The target is a DUF2155 domain-containing protein from Pseudomonadota, possibly just one domain of it. The site combines an aromatic-rich helical stretch, a short strand and neighbouring loops with several acidic residues. All structures and binding effects here are computed, and it would take experiments to confirm them.

Target sequence: MTIAFARAVCTAAALLAATAAVAKQPHERQRLLDAARPRAAADAGQPVRIRVDRLNVDGGWAVLVGELVGAQGKPIDWGKATNCHPDLDKMLWVVLRKQGVAWRVEHIEICASEPPYWYLEQYGGFAWPCGVYKDLDAPDGEKLEAQCRRERARP

Starting binder: NKIVKKFNRELKKYMRKEARKNRKEFRELVKEAAKGSLEGEIQINKKFHQLFHIFAKRFARRHGLSKKEWKELKKKARKEFKEIMKEIMEELAQ

Backbone model:
């Protein structure tokens, strides 16, 4: 009886630990997507899903780069989107700030042509922690994270 | 170089035309930015960068430029673009 009880306790503890690990990892990514999707749908004027290309998190900030995909098997009707001129590319760019355990969309573009270098110029280069720029390029091909770290290392 | 000078000259005309065509919206965003609104600054910069991209893409189509060529042209024109944007914003703020 004692051995059987010890086995049951160990089994339950292992299941709880595995459940916690799975919930923790997808929980954070899901919170980010849940924050971004309603804002993207509003700008697109229709229900959307998000295909993620990059999701960088640093210091309570996140940058999501991806594409909008139509919901329920339908292609996106870009004619319903606001401020989405036909000659603009359709890159999704979202900047999010952590508020407690939730995320708030700080900026969103559904028709970006490249990482918005205009943020960088307006704020003396880089307004957010450098890790959010990982694997993103400026229009001239320079790595944004490296540029961010150089600018912050200036005396 | 002759094509960069043509690009810059036509870009300036295009940006001024579009700002005039959308004067009410652009003036409102410039006013918000002048009050220190971060969102206003972001939105007005977004509008100008969108004009730059749209113009560059149309210019490339008209002149048969490859993707590599028009990206290089945008890179060379970046300084002039910023100067045009600043001039238009100053005029709209008056």
């Amino acid at each position: 009886m004692t051995i059987a009880f010890a086995r049951a306790v160990c089994t339950a503890a292992a299941l709880l630990a595995a459940t916690a690990a799975v919930a923790k990892q997808p929980h954070e990514r899901q919170r980010l997507l849940d924050a971004a999707r309603p804002r993207a749908a509003a700008d697109a004027g229709q229900p959307v899903r998000i295909r993620v290309d990059r999701l960088n998190v640093d210091g309570g900030w996140a940058v999501l780069v991806g594409e909008l995909v139509g919901a329920q098997g339908k292609p996106i009707d870009w004619g319903k989107a606001t401020n989405c001129h036909p000659d603009l590319d359709k890159m999704l760019w979202v900047v999010l700030r952590k508020q407690g355990v939730a995320w708030r969309v700080e900026h969103i573009e559904i028709c970006a042509s490249e990482p918005p270098y205009w943020y960088l110029e307006q704020y003396g280069g880089f307004a957010w922690p450098c890790g959010v720029y990982k694997d993103l390029d400026a229009p001239d091909g320079e790595k944004l994270e490296a540029q961010c770290r150089r600018e912050r290392a200036r005396p | 170089n002759k094509i960069v000078k043509k690009f810059n000259r036509e870009l300036k005309k295009y940006m001024r035309k579009e700002a005039r065509k959308n004067r009410k919206e652009f003036r409102e965003l410039v006013k918000e930015a002048a009050k220190g609104s971060l969102e206003g600054e972001i939105q007005i910069n977004k509008k100008f960068h969108q004009l730059f991209h749209i113009f560059a893409k149309r210019f490339a189509r008209r002149h048969g430029l490859s993707k590599k060529e028009w990206k290089e042209l945008k890179k060379k024109a970046r300084k002039e673009f910023k100067e045009i944007m600043k001039e238009i914003m100053e005029e709209l703020a008056q």

This 94-residue minibinder docks mainly through helix 2. Its I42, N45, K46 and H49 gather around target W118, while I54, K57, R58 and R61 face the target loop spanning H85 to D89. Helix 3 adds a few peripheral contacts. Each mutant is built on the current lead and compared with it, beginning with this design.

Predicted affinity following H53K and I54V turns out far lower. Binder H53 had hydrogen bonded to target S113, and I54 had rested against target H85, D87 and L88. Lysine replaces a compact ring with a flexible charged chain, and valine shortens the hydrophobic reach. Either could matter, but the mutant has no reliable docked structure to inspect. The starting design stays.

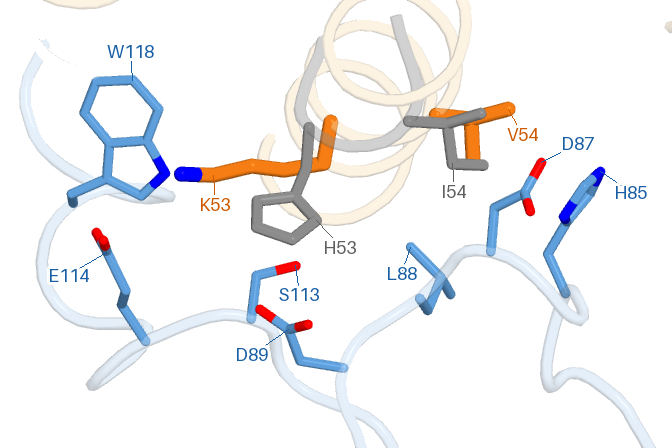
H53K and I54V near target H85, D87, L88 and S113, with old side chains gray, new ones orange and target residues blue. These views use one predicted model apiece and draw its polar contacts as dashes; the text counts only contacts that most of the models share.

The predicted affinity class for E41D with R61L is essentially unaltered. Binder E41 only grazes target Q122 and Y123, and the shorter aspartate still brushes Q122. Leucine gives up R61's salt bridge to target D87, and binder I42 loses touch with target H107. The bridge seems dispensable, perhaps because binder K57 and R58 also attend to D87. Neither swap is kept.

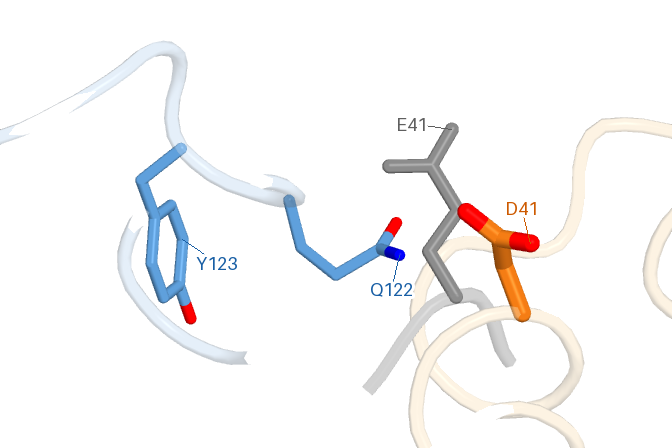
E41D beside target Q122 and Y123.

For the L38R and K57R mutant, predicted affinity improves. Binder R38 lies against target Y123 as leucine did, since arginine also has a greasy stem. R57 keeps the contact with target D87 and the salt bridge to D89, though it drops lysine's hydrogen bond to the D87 backbone. Meanwhile, binder H53 moves its hydrogen bond from target S113 to E114, and binder R78 gains a salt bridge to E114. The benefit may come from this resettling and can't be assigned to one swap. This becomes the current lead.

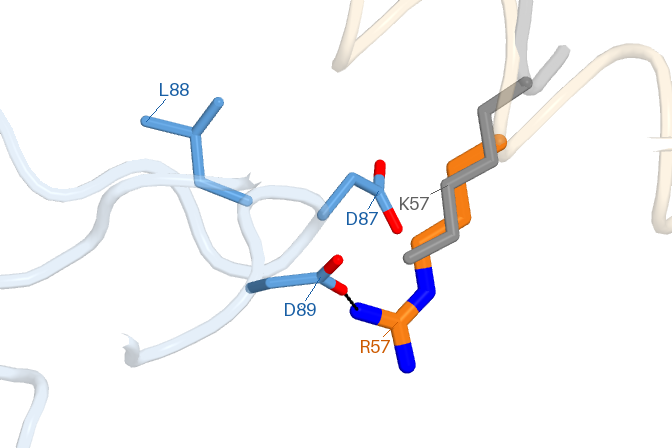
K57R beside target D87, L88 and D89.

Note on K46Y with H49Y: predicted binding goes down. Binder K46 had leaned on target W118 and formed a salt bridge with E109. Tyrosine still touches both and reaches target H107, but it has no charge to offer. Binder Y49 stays on W118 and adds a hydrogen bond to target E121. My inference is that these additions don't repay the lost bridge, although the larger ring at 49 could also be costly. The lead is unchanged.

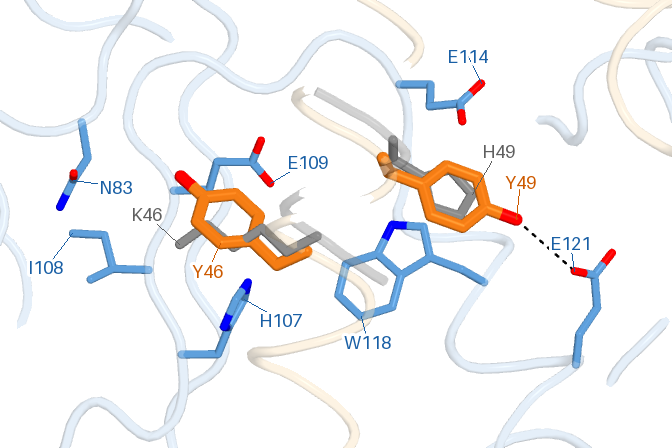
K46Y and H49Y near target H107, E109, W118 and E121.

Modelled affinity following I42D and Q50F turns out lower. Binder I42 had nestled among target H107, W118, Y119 and Y123, whereas aspartate only skims H107 and W118. Binder K46 also slips off W118. F50 keeps glutamine's contact with target L88 and adds N83. The likelier culprit is I42D, because a small charged group is a poor partner for an aromatic patch. Both swaps are dropped.

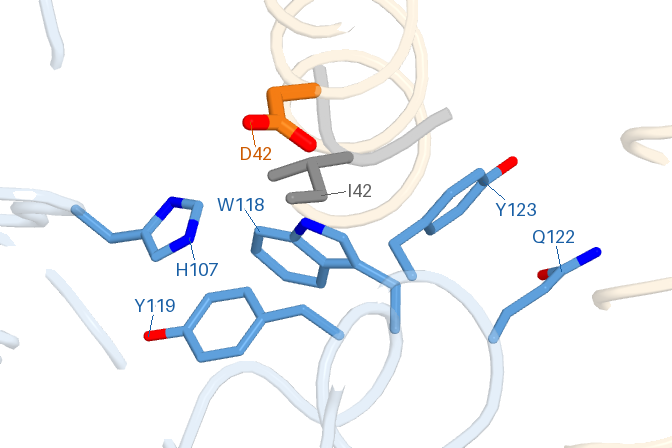
I42D among target H107, W118, Y119 and Y123.

The predicted affinity class for H49F with R58S is compromised. Binder F49 touches target Y119 as well as W118, but serine makes neither R58's hydrogen bond to target H85 nor its salt bridge to D87. The surroundings shift too: binder I42 leaves W118, E41 gains a hydrogen bond to target Y123, and R78 trades target E114 and Y117 for E121. Either swap could be responsible, and the lead stays as it is.

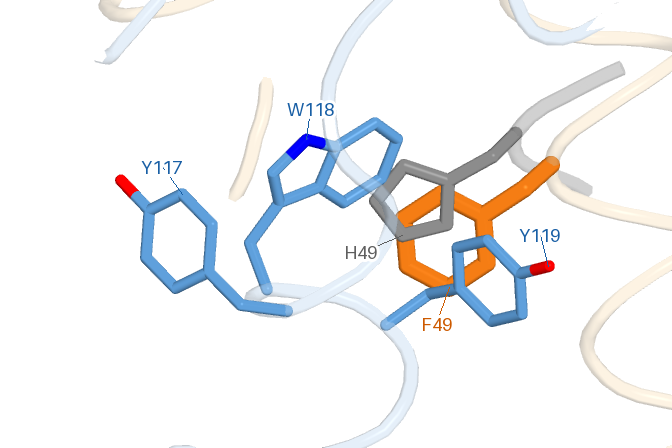
H49F beside target Y117, W118 and Y119.

For the E41A and R57Y mutant, computed affinity holds roughly steady. Binder A41 touches target Y123 where glutamate had touched Q122. Y57 still lies against target D87 but loses the salt bridge to D89, and binder R61's bridge to D87 disappears as well. This suggests that the acidic loop doesn't need every charge pair, though a gain at 41 could be masking a loss. Nothing is carried forward.

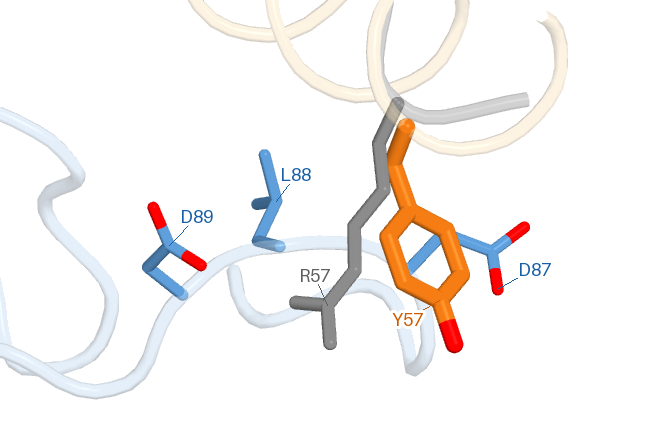
R57Y beside target D87, L88 and D89.

Note on H49F with R61W: predicted binding goes down. Phenylalanine keeps histidine's contact with target W118, while tryptophan loses the bridge to target D87 and finds no lasting partner. Binder I42 also loses target Y119, and binder H53 loses its hydrogen bond to target E114. Since removing R61 was tolerated earlier and H49F appears in another weakened mutant, I suspect position 49, without being able to clear the tryptophan. The pair is set aside.

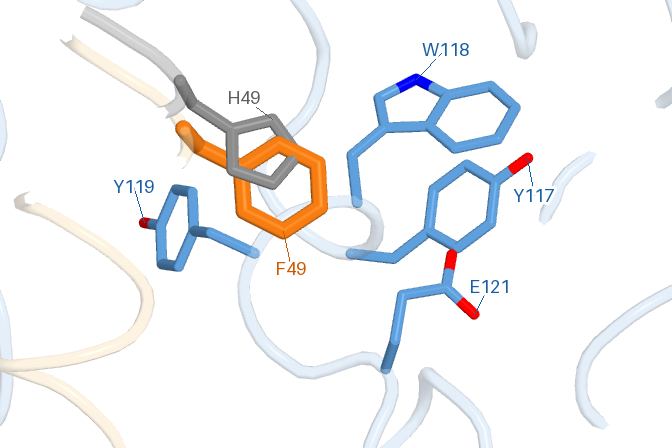
H49F near target Y117, W118, Y119 and E121.

Predicted affinity following R58Q and K75R turns out higher. Binder Q58 replaces arginine's hydrogen bond to target H85 and salt bridge to D87 with a neutral hydrogen bond to D87. On helix 3, K75 had touched target D140, but R75 makes no consistent contact. The contacts alone don't explain the gain. Possibly glutamine sits more comfortably in a stretch already holding binder R57 and R61. Both swaps enter the current lead.

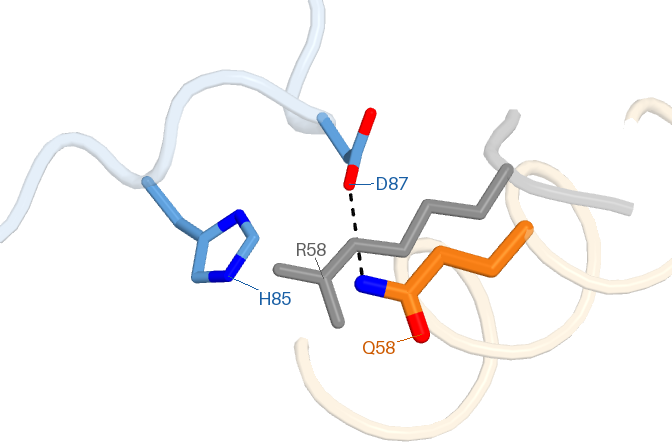
R58Q beside target H85 and D87.

The predicted affinity class for I42V with I54F is severely compromised. In the lead, binder I42 touches target Y119, and I54 fits against target H85, D87 and L88. Both replacements are hydrophobic, but one is smaller and the other much bulkier, so shape may matter as much as greasiness. No dependable bound arrangement emerges to show which is at fault, and both isoleucines stay.

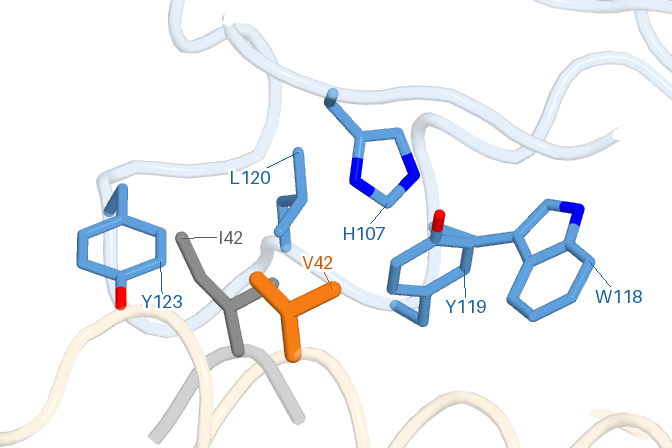
I42V near target W118, Y119 and Y123.

For the Q50E and I54M mutant, modelled affinity declines. Binder E50 still touches target L88 but brings a negative charge close to target E109, making repulsion a plausible cause. M54 reaches the same target residues as isoleucine, H85, D87 and L88, though its flexible chain may fit them less snugly. Neither swap is adopted.

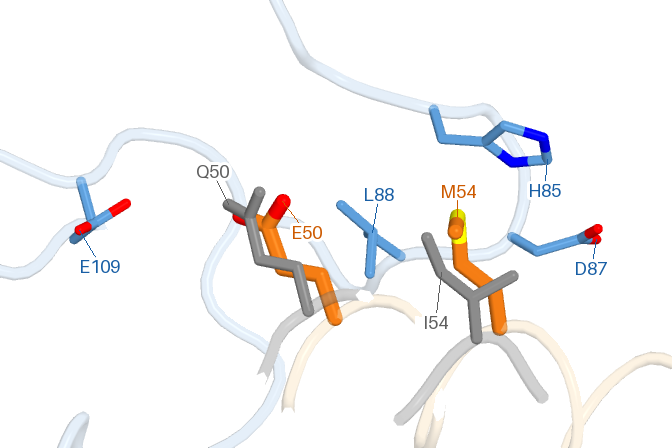
I54M and Q50E near target H85, D87, L88 and E109.

Note on E41S with K46R: predicted binding goes up. Binder S41 adds a hydrogen bond to target Q122, which glutamate had merely touched. R46 preserves lysine's contact with target W118 and salt bridge to E109, and its broader head also hydrogen bonds to the backbone of target I108. Binder R38 gains a hydrogen bond to the Q122 backbone. Adding polar anchors while preserving the existing ones probably explains the result, with credit going to the pair. This is now the current lead.

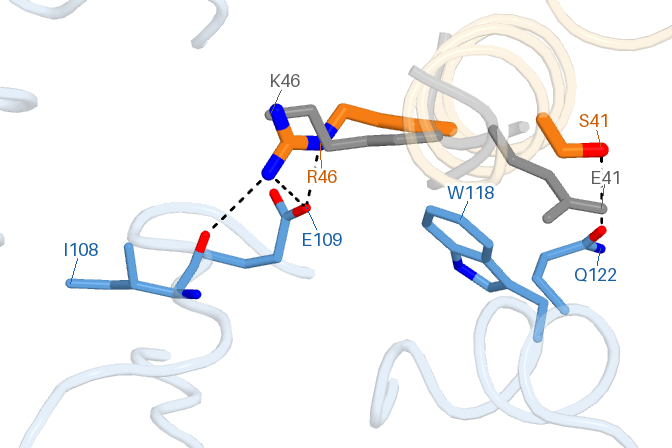
K46R and E41S with target I108, E109, W118 and Q122.

Computed affinity following N45L and H49N turns out far lower. Binder N45 and H49 both rest against target W118 in the lead. Leucine removes a polar amide and asparagine removes a ring, so the fit around the tryptophan may be disrupted. The mutant can't be placed on the target with confidence, which leaves that a guess. The lead stands.

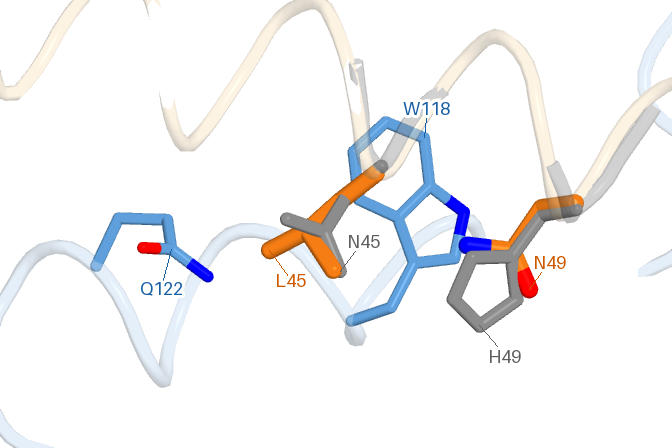
H49N and N45L near target W118 and Q122, with the mutant overlaid on the earlier design's pose.

The predicted affinity class for R9K with K31R is about unaltered. Both positions are on binder helix 1 and make no regular contact with the target before or after. Exchanging one positive side chain for another there would be expected to do little, and the swaps aren't retained.

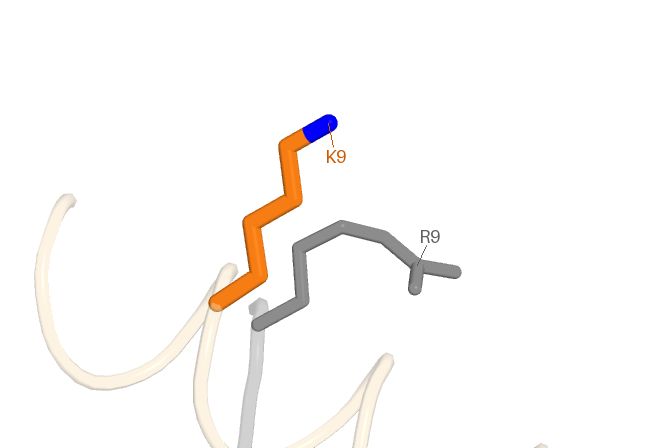
R9K, with no target residue close enough to draw.

For the N45Q and Q58R mutant, predicted affinity declines. Binder Q45 still touches target W118, with a chain one carbon longer. R58 recovers its original hydrogen bond to target H85 and salt bridge to D87 in place of glutamine's hydrogen bond. That fits the earlier hint that glutamine suits 58 better, but crowding at 45 could equally explain the loss. Both swaps are discarded.

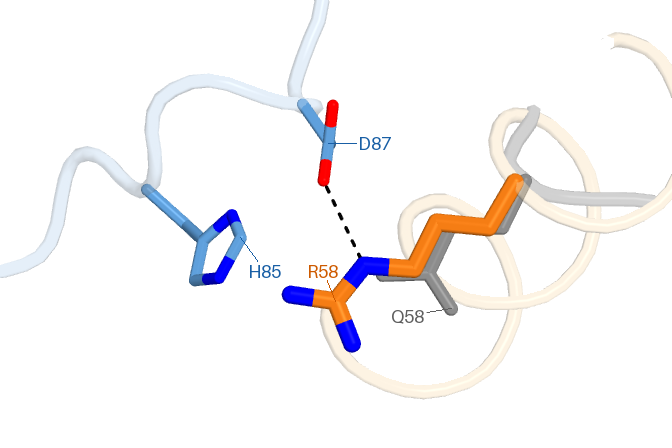
Q58R beside target H85 and D87.

The best design overall is the lead reached with E41S and K46R, which also carries L38R, K57R, R58Q and K75R. It is predicted to bind far better than the start, with a confidently modelled interface.

Final binder: NKIVKKFNRELKKYMRKEARKNRKEFRELVKEAAKGSREGSIQINRKFHQLFHIFARQFARRHGLSKKEWKELKRKARKEFKEIMKEIMEELAQ

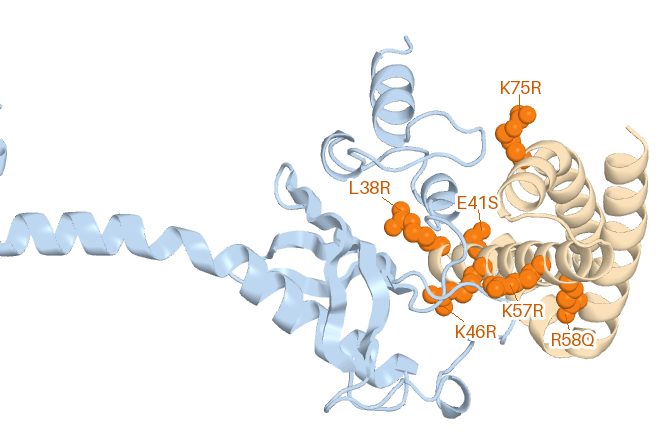
The final complex, with the target pale blue, the binder pale orange and side chains that differ from the start as orange spheres.

So what does this target want? Bearing in mind that every swap came paired, the predictions favor a helix with isoleucine at 42 against the target's W118, Y119 and Y123, and another at 54 against its H85, D87 and L88. They favor keeping binder N45 and H49 around target W118, and H53 by target S113 and E114. Every mutant that touches one of these five binder positions is predicted to be weaker.

Around that core, the favored binder has arginine at 46 for target E109 and the I108 backbone, arginine at 38 and a small hydrogen bonder at 41 for target Q122, and neutral glutamine at 58 for target D87. Binder R57, R61 and R78 complement the acidic loops, although the bridges from 57 and 61 look negotiable. The predictions argue against acids at binder 42 or 50, larger rings at 49, reshaping the isoleucines, and assuming that an extra contact or salt bridge means tighter binding.